# Shaping a nanobody against an FCD domain-containing protein

The target is an FCD domain-containing protein from Enterobacterales, possibly a single domain of it: GYGWRSLPVAKTKAALEHIFSFRMVIEPMAILEPTFNAPQEKIDEIRRELEMLLDNGIERLSPKQLQLAGYRFHETVIAFSNNPFFEISLRNVNRMRMLMDYRIMDDRSRYYAEVKDHLRLLGLIESGQRIEASYMMKQHLAVALENKKMRRISAES

The starting binder is a nanobody: QVQLVESGGGLVQAGGSLRLSCAASGSDFSIYHVGWYRQAPGKQRDFLAVILTDGDTYYADSVKGRFTISRDNAKNTAYLQMNSLKVEDTAVYYCAALSVFDKDELYWGQGTQVTVSS

Folding the sequences together gives this model.
């Protein structure tokens, strides 16, 4: 492939903003789907993965493996909606993110923070606090998107 | 954007201690997770420790028990206390800040040299 080797940094940044905007719509709403059901077995499975990451995984896994672990968490949560169109939509977005040419930084600080947030969100789901979980997901994604908008406005003034 | 300046590096004998400081300016320090890293010549930058905005800390296996990360938000400063130093701890030490709002970017300091002599 001649035309897909990499995207310019500016195109990648804009695409990430569009991705966050889309995720802000679908991920919080998936938690509120009438068919939402988080089987305990699946909750236990993803919790074990998150706990392994905090224990020694973040120290030992590659940046690529850690990136994929993040995708698995969000795809697991959206799959709890039991609406395949939510799940397919996020998976397609994540496939597109994997095609973007951006360096996977060996940045262990970011992974610790992310996994802590994921554990808190999972705890809300497990305890049946779906409205709180949806709000936490929305706040997480909305704050990231709003920060990017604010930086753009500042740079243009 | 936050700006970071490391200090406290220097020459120390093996078995000794040093305390590094990471002074932040230009932004509200309390919204940043802060990490410490090091880089020896010819090697990749290694993660050492991180302190999150809620105060939780995590350490690389190589420094667990010897290094302690802390923060003082009132002084816009994070610290790395390094005890029982070894010759292999010789490196340039960097602090890095990660905003809870902009998780795509780490902000780096300029680094401070730590040299451990036998």
């Amino acid at each position: 492939g001649y035309g897909w080797r990499s995207l310019p940094v500016a195109k990648t940044k804009a695409a990430l903003e569009h991705i966050f905007s889309f995720r802000m719509v679908i991920e919080p709403m998936a938690i509120l789907e009438p068919t939402f059901n988080a089987p305990q077995e699946k909750i236990d499975e993803i919790r074990r993965e998150l706990e392994m990451l905090l224990d020694n995984g973040i120290e030992r896994l590659s940046p690529k493996q850690l990136q994929l672990a993040g995708y698995r968490f969000h795809e697991t949560v959206i799959a709890f909606s039991n609406n395949p169109f939510f799940e397919i939509s996020l998976r397609n977005v994540n496939r597109m993110r994997m095609l973007m040419d951006y360096r996977i930084m060996d940045d262990r600080s970011r992974y610790y923070a992310e996994v802590k947030d994921h554990l808190r969100l999972l705890g809300l789901i497990e305890s049946g606090q779906r409205i709180e979980a949806s709000y936490m997901m929305k706040q997480h994604l909305a704050v990231a998107l709003e920060n990017k908008k604010m930086r753009r406005i500042s740079a243009e003034s | 954007q936050v700006q970071l300046v490391e200090s406290g590096g220097g020459l120390v004998q093996a078995g000794g201690s040093l305390r590094l400081s990471c002074a932040a300016s230009g932004s509200d320090f309390s919204i940043y997770h802060v990490g410490w890293y090091r880089q020896a010549p010819g090697k990749q930058r290694d993660f050492l420790a991180v302190i999150l905005t809620d105060g939780d800390t995590y350490y690389a296996d190589s420094v667990k028990g010897r290094f302690t990360i802390s923060r003082d938000n009132a002084k816009n400063t994070a610290y790395l206390q390094m005890n029982s130093l070894k010759v292999e701890d010789t490196a340039v030490y960097y602090c890095a800040a990660l905003s809870v709002f902009d998780k795509d970017e780490l902000y780096w300091g300029q680094g401070t040299q730590v040299t451990v002599s036998s």

All structures and binding outcomes here are computed predictions, not measurements. Residues are numbered sequentially along each chain, not by an antibody scheme.

The nanobody sits on a mostly helical surface. Its framework Tyr37 hydrogen-bonds to target Asp107 and Ser109, and its Phe47, Val50 and Tyr58 gather around target Tyr112. From the CDR2 loop, Asp54 and Asp56 form salt bridges with target Lys116. His33 in CDR1 rests on target Ala113, and Leu98 in CDR3 lies against target Arg110.

## CDR3 and the surface around target Asp107

The first variant combines D102G and L106A in CDR3. Binder Asp102 has no consistent partner, and Leu106 only grazes target Asp107. The pair scores far below the starting design, which remains the running best. No reliable pose emerges. The old contacts explain little, though glycine and alanine may leave the loop too loosely supported.

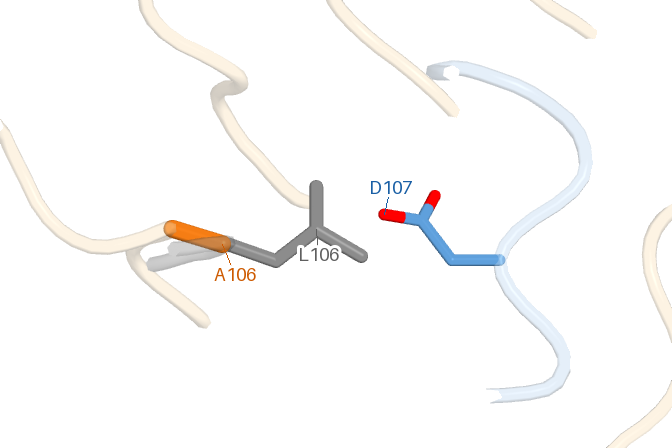
L106A is overlaid on the earlier pose near target Asp107, with the old side chain gray, the new one orange and the target blue. Dashes in these pictures mark polar contacts in a single prediction; a bond that most other predictions lack is treated as absent in the text.

Next come K103L and L106Y, replacing a CDR3 lysine with no settled contact and that same leucine near target Asp107. This variant scores above the start and becomes the running best. Leu103 lies against target Arg110, Ala113 and Glu114. Tyr106 contacts target Asp107 and Arg110, hydrogen-bonding to the former and to the backbone of the latter. Binder Asp104 also gains a salt bridge to that arginine. Removing a positive charge near it and adding a hydrogen-bonding ring could both contribute, but their effects cannot be separated.

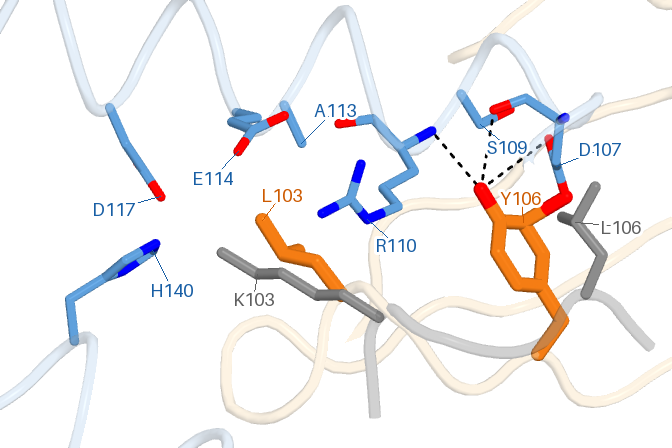
K103L and L106Y appear with target residues including Asp107, Arg110, Ala113 and Glu114.

E105P changes a CDR3 glutamate that just brushes target Arg151. It is expected to hurt greatly, and the nanobody can no longer be placed with confidence. Proline restricts the backbone and removes its amide hydrogen, so it may distort the stretch between binder Asp104 and Tyr106.

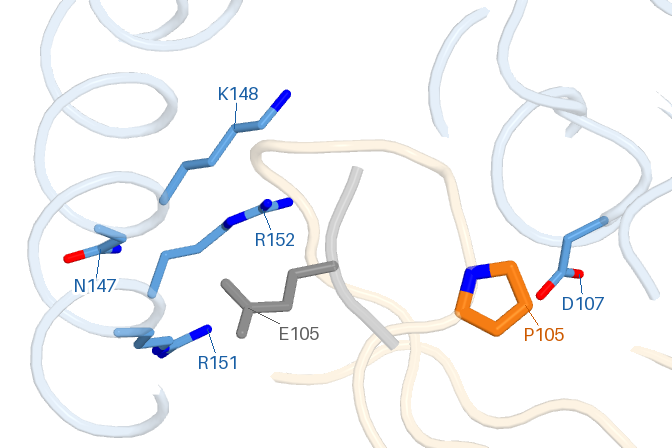
E105P is overlaid on the earlier pose near target Asp107, Lys148 and Arg151.

## The loops facing target Arg110, Ala113 and Lys116

L52F enlarges a CDR2 leucine that touches target Ala113 and Lys116, while Y107D replaces a CDR3 tyrosine hydrogen-bonded to target Arg151. Together they score far below the running best, with no dependable pose. Phenylalanine may crowd the helix, or the loop may need its tyrosine ring.

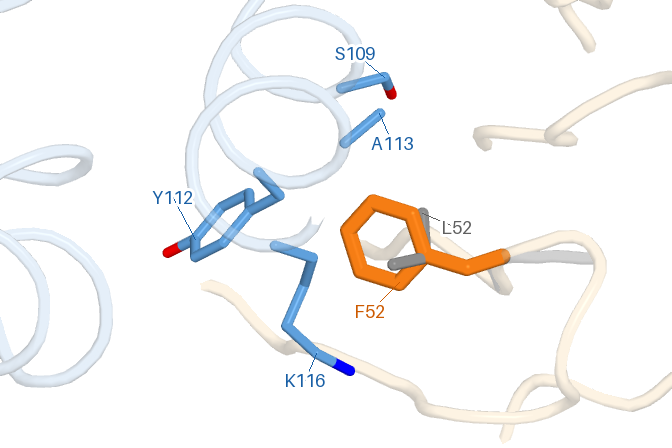
L52F is overlaid on the earlier pose beside target Tyr112, Ala113 and Lys116.

Another variant reshapes the same leucine with L52I and adds Y106F, at the tyrosine bonded to target Asp107 and the Arg110 backbone. These changes are expected to hurt badly, and the binding position becomes uncertain. Phenylalanine lacks the hydroxyl for side-chain hydrogen bonds, and isoleucine branches closer to the backbone. Either difference could matter.

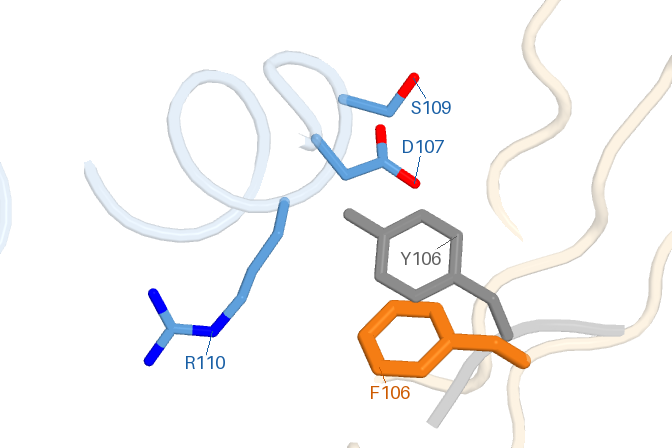
Y106F is overlaid on the earlier pose with target Asp107, Ser109 and Arg110.

L98W and Y106L alter CDR3 residues that both lean on target Arg110, the tyrosine also engaging target Asp107. The result scores far below the running best and yields no trustworthy pose. Tryptophan may be too bulky here, and leucine cannot supply tyrosine's polar contacts.

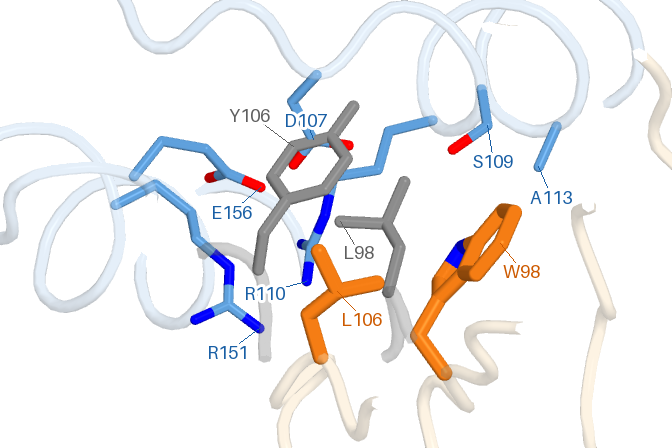
L98W and Y106L appear with target residues including Asp107, Ser109 and Arg110.

G35N adds a side chain where CDR1 skims target Ser109, and D104L replaces the CDR3 aspartate paired with target Arg110 and Lys148. This combination is expected to hurt severely, and its placement is unresolved. Leucine cannot form salt bridges, and asparagine may not fit where glycine does.

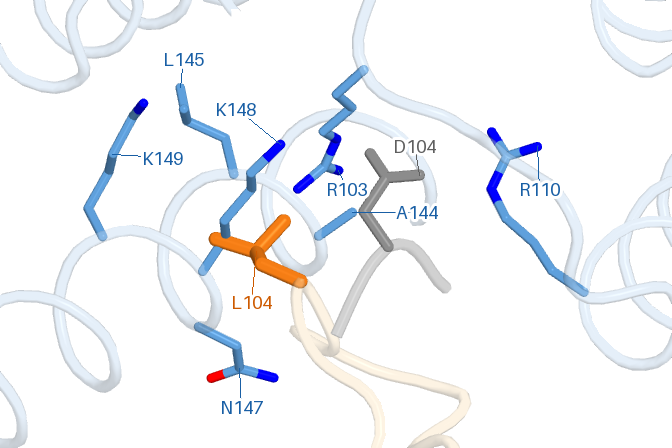
D104L is overlaid on the earlier pose among target residues including Arg110, Asn147 and Lys148.

In CDR3, S99Q changes a serine with no regular partner, and L103E puts a charge where leucine meets target Arg110, Ala113 and Glu114. The variant scores below the running best. The pose shifts, with Gln99 touching target Val143. Glu103 forms a salt bridge with target Arg97 and a backbone hydrogen bond with target Lys148, but sits near the like-charged target Asp101. Binder Asp104 loses its salt bridge to target Arg110, and binder Tyr106 its packing there. The new contacts apparently do not repay these losses.

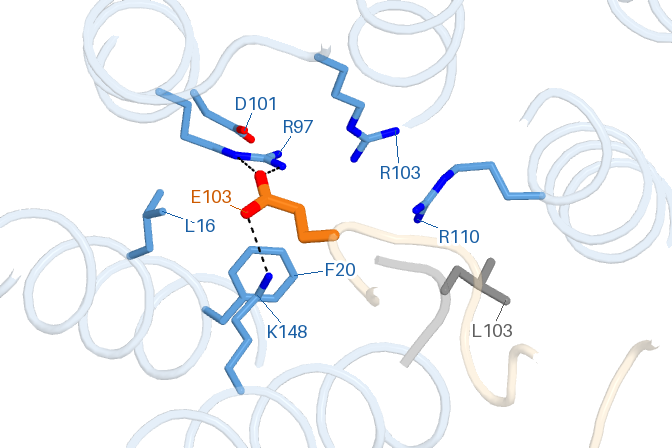
L103E appears near target Arg97, Asp101 and Lys148, with the old binder overlaid on the new pose.

H33M replaces the CDR1 histidine on target Ala113, and D102Q replaces an aspartate now lightly touching target Asn147, Lys148 and Arg151. The pair scores far below the running best. Without a credible pose the cause is unclear, though flexible methionine may be a poor substitute for a flat ring.

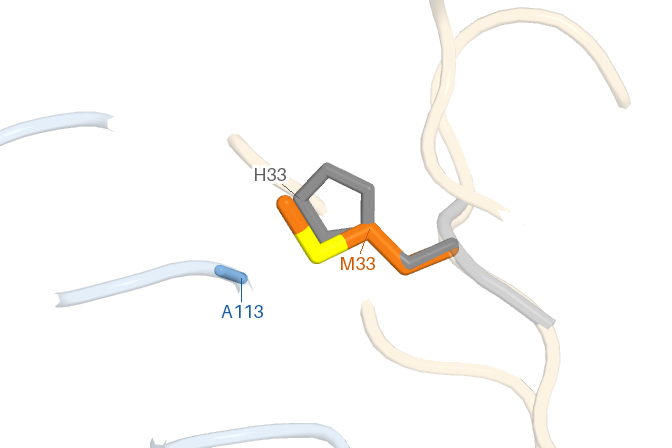
H33M is overlaid on the earlier pose beside target Ala113.

In CDR2, L52A trims the leucine against target Ala113 and Lys116, and D56L replaces an aspartate paired with that lysine. The changes are expected to hurt greatly, and no clear pose is found. Losing nonpolar packing and charge pairing at the same spot is a plausible cause.

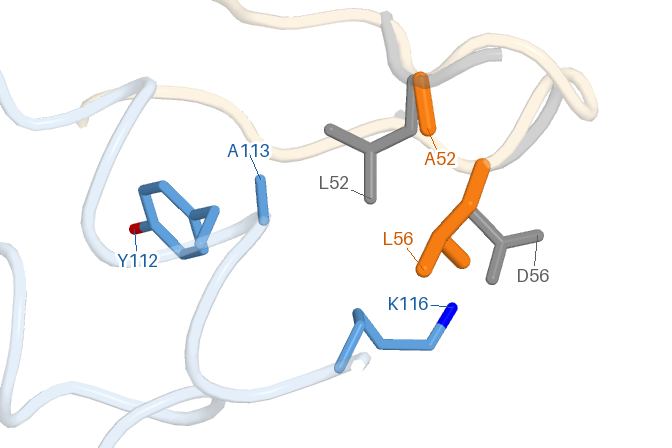
L52A and D56L are overlaid on the earlier pose with target Tyr112, Ala113 and Lys116.

## CDR3 and the target from His140 to Arg151

V100K changes a CDR3 valine with no lasting contact, and Y107H changes the tyrosine hydrogen-bonded to target Arg151. This variant scores above the running best, so both changes join K103L and L106Y. Lys100 makes a backbone hydrogen bond with target His140, while His107 has no stable partner. This trade does not clearly explain the gain, and neither change can be credited alone.

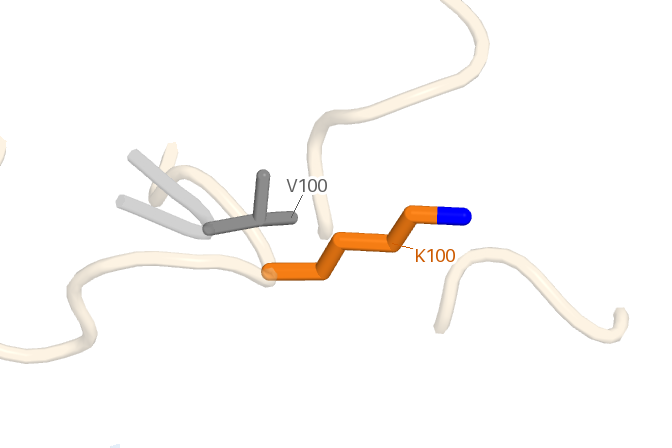
V100K is shown with no target residue close enough to draw.

In this new running best, binder Asp102 touches target Ala144, hydrogen-bonds to target Asn147 and forms a salt bridge with target Arg151. D102N removes its charge while keeping its size. The change is expected to help and is carried forward. Asn102 keeps the hydrogen bond and now rests on target Val143. The salt bridge disappears, as do some contacts elsewhere, including binder Asp104's pairing with target Lys148. A neutral amide may be easier to bury beside valine, though the contacts alone do not account for the improvement.

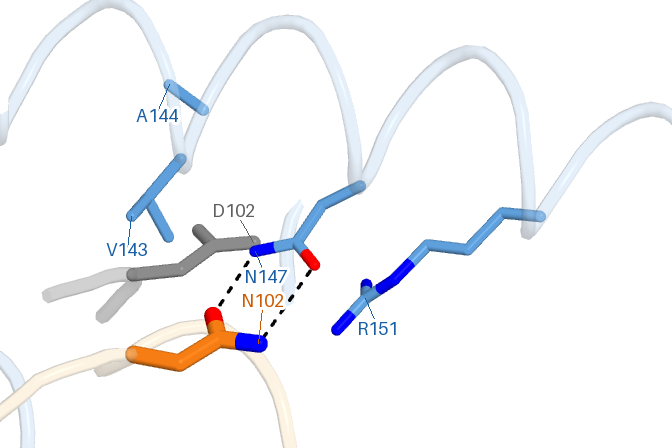
D102N appears with target Val143, Ala144, Asn147 and Arg151.

## CDR3 and CDR2 along the helix bearing target Ala113

L103P replaces the leucine on target Ala113 and Glu114, and Y106L replaces the tyrosine bonded to target Asp107 and the Arg110 backbone. The variant scores far below the running best and has no convincing pose. Proline may bend CDR3 unfavorably, while leucine gives up the hydroxyl.

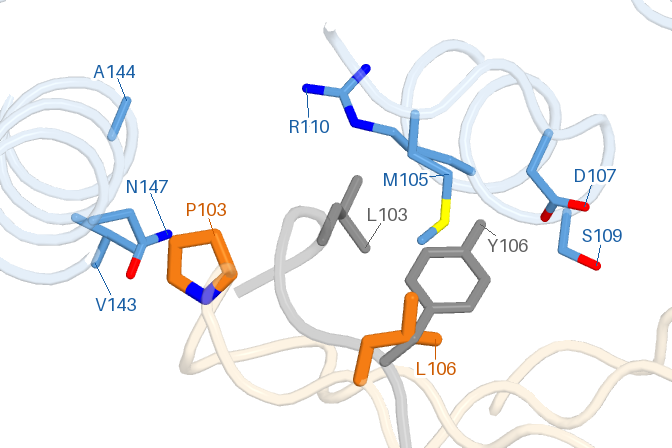
L103P and Y106L are overlaid on the earlier pose near target Asp107, Arg110 and Val143.

L52I now comes alone, at the CDR2 leucine touching target Ala113 and Lys116. It is expected to hurt greatly. Ile52 still reaches the lysine but loses the alanine, suggesting that shape matters here as well as hydrophobicity. This change might also account for the earlier result with Y106F, so that variant does not prove the hydroxyl essential.

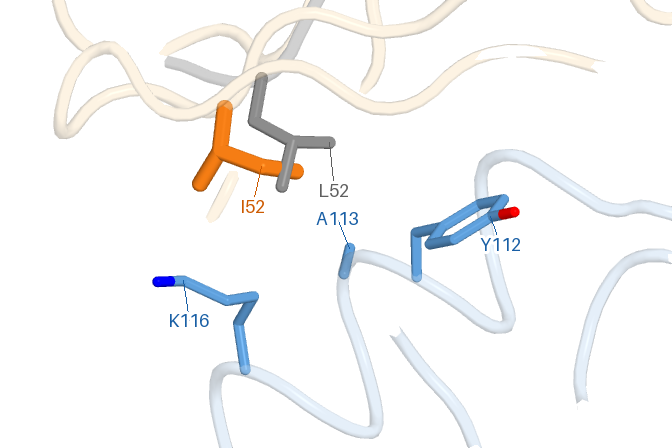
L52I appears with target Tyr112, Ala113 and Lys116.

D54E lengthens one CDR2 aspartate paired with target Lys116, and D56G removes the other's side chain. Together they score far below the running best. The nanobody adopts a different pose, in which Glu54 merely brushes target Asn92 and Gly56 has no persistent contact. The original aspartates probably help fix the binder's orientation.

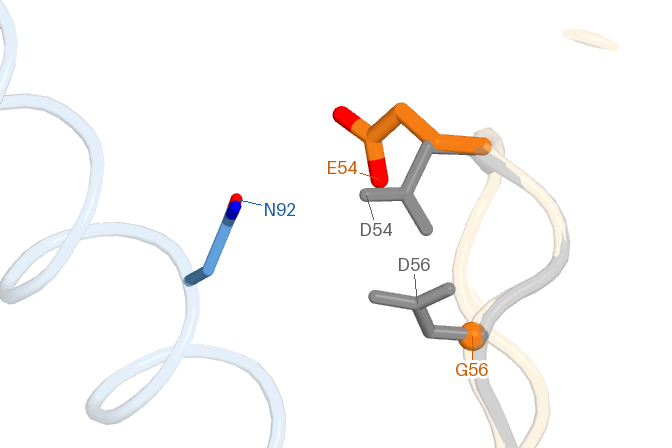
D54E and D56G appear with target Asn92, with the old binder overlaid on the new pose.

## The interface as a whole

The best design carries V100K, D102N, K103L, L106Y and Y107H. It scores far above the start, and its interface is predicted with confidence.

Its sequence is: QVQLVESGGGLVQAGGSLRLSCAASGSDFSIYHVGWYRQAPGKQRDFLAVILTDGDTYYADSVKGRFTISRDNAKNTAYLQMNSLKVEDTAVYYCAALSKFNLDEYHWGQGTQVTVSS

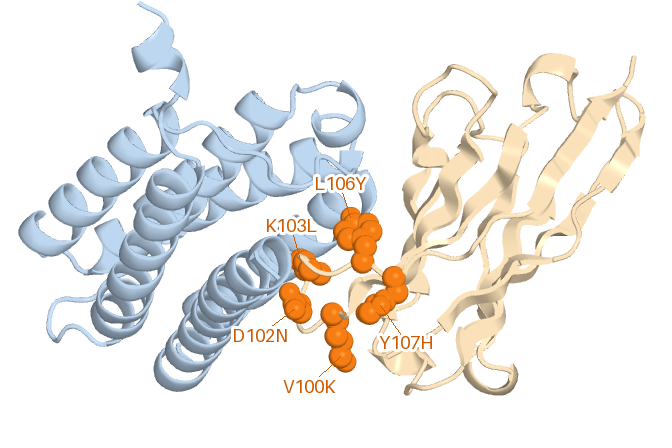
The final complex shows the target in pale blue, the binder in pale orange and the side chains that differ from the start as orange spheres.

The predictions favor a binder that covers the helix around target Ala113 with well-fitted side chains and meets nearby positive charges with acids. In CDR2, that means leucine at 52 and aspartates at 54 and 56 facing target Lys116. In CDR3, it means neutral asparagine at 102 beside target Val143 and Asn147, leucine at 103, aspartate at 104 for target Arg110, and tyrosine at 106 for target Asp107. Binder His33 and Leu98 add packing. Binder Tyr37, Phe47, Val50, Tyr58 and Asp61 also carry the modelled interface, though no alternatives are tested.

Changes made alone give the firmest guidance: the predictions prefer asparagine to aspartate at binder position 102, and disfavor isoleucine at 52 and proline at 105. Paired changes suggest, less firmly, avoiding a larger or smaller residue at 52, added bulk at 35 or 98, charge or proline at 103, and the loss of Tyr106 or the aspartates at 54, 56 and 104.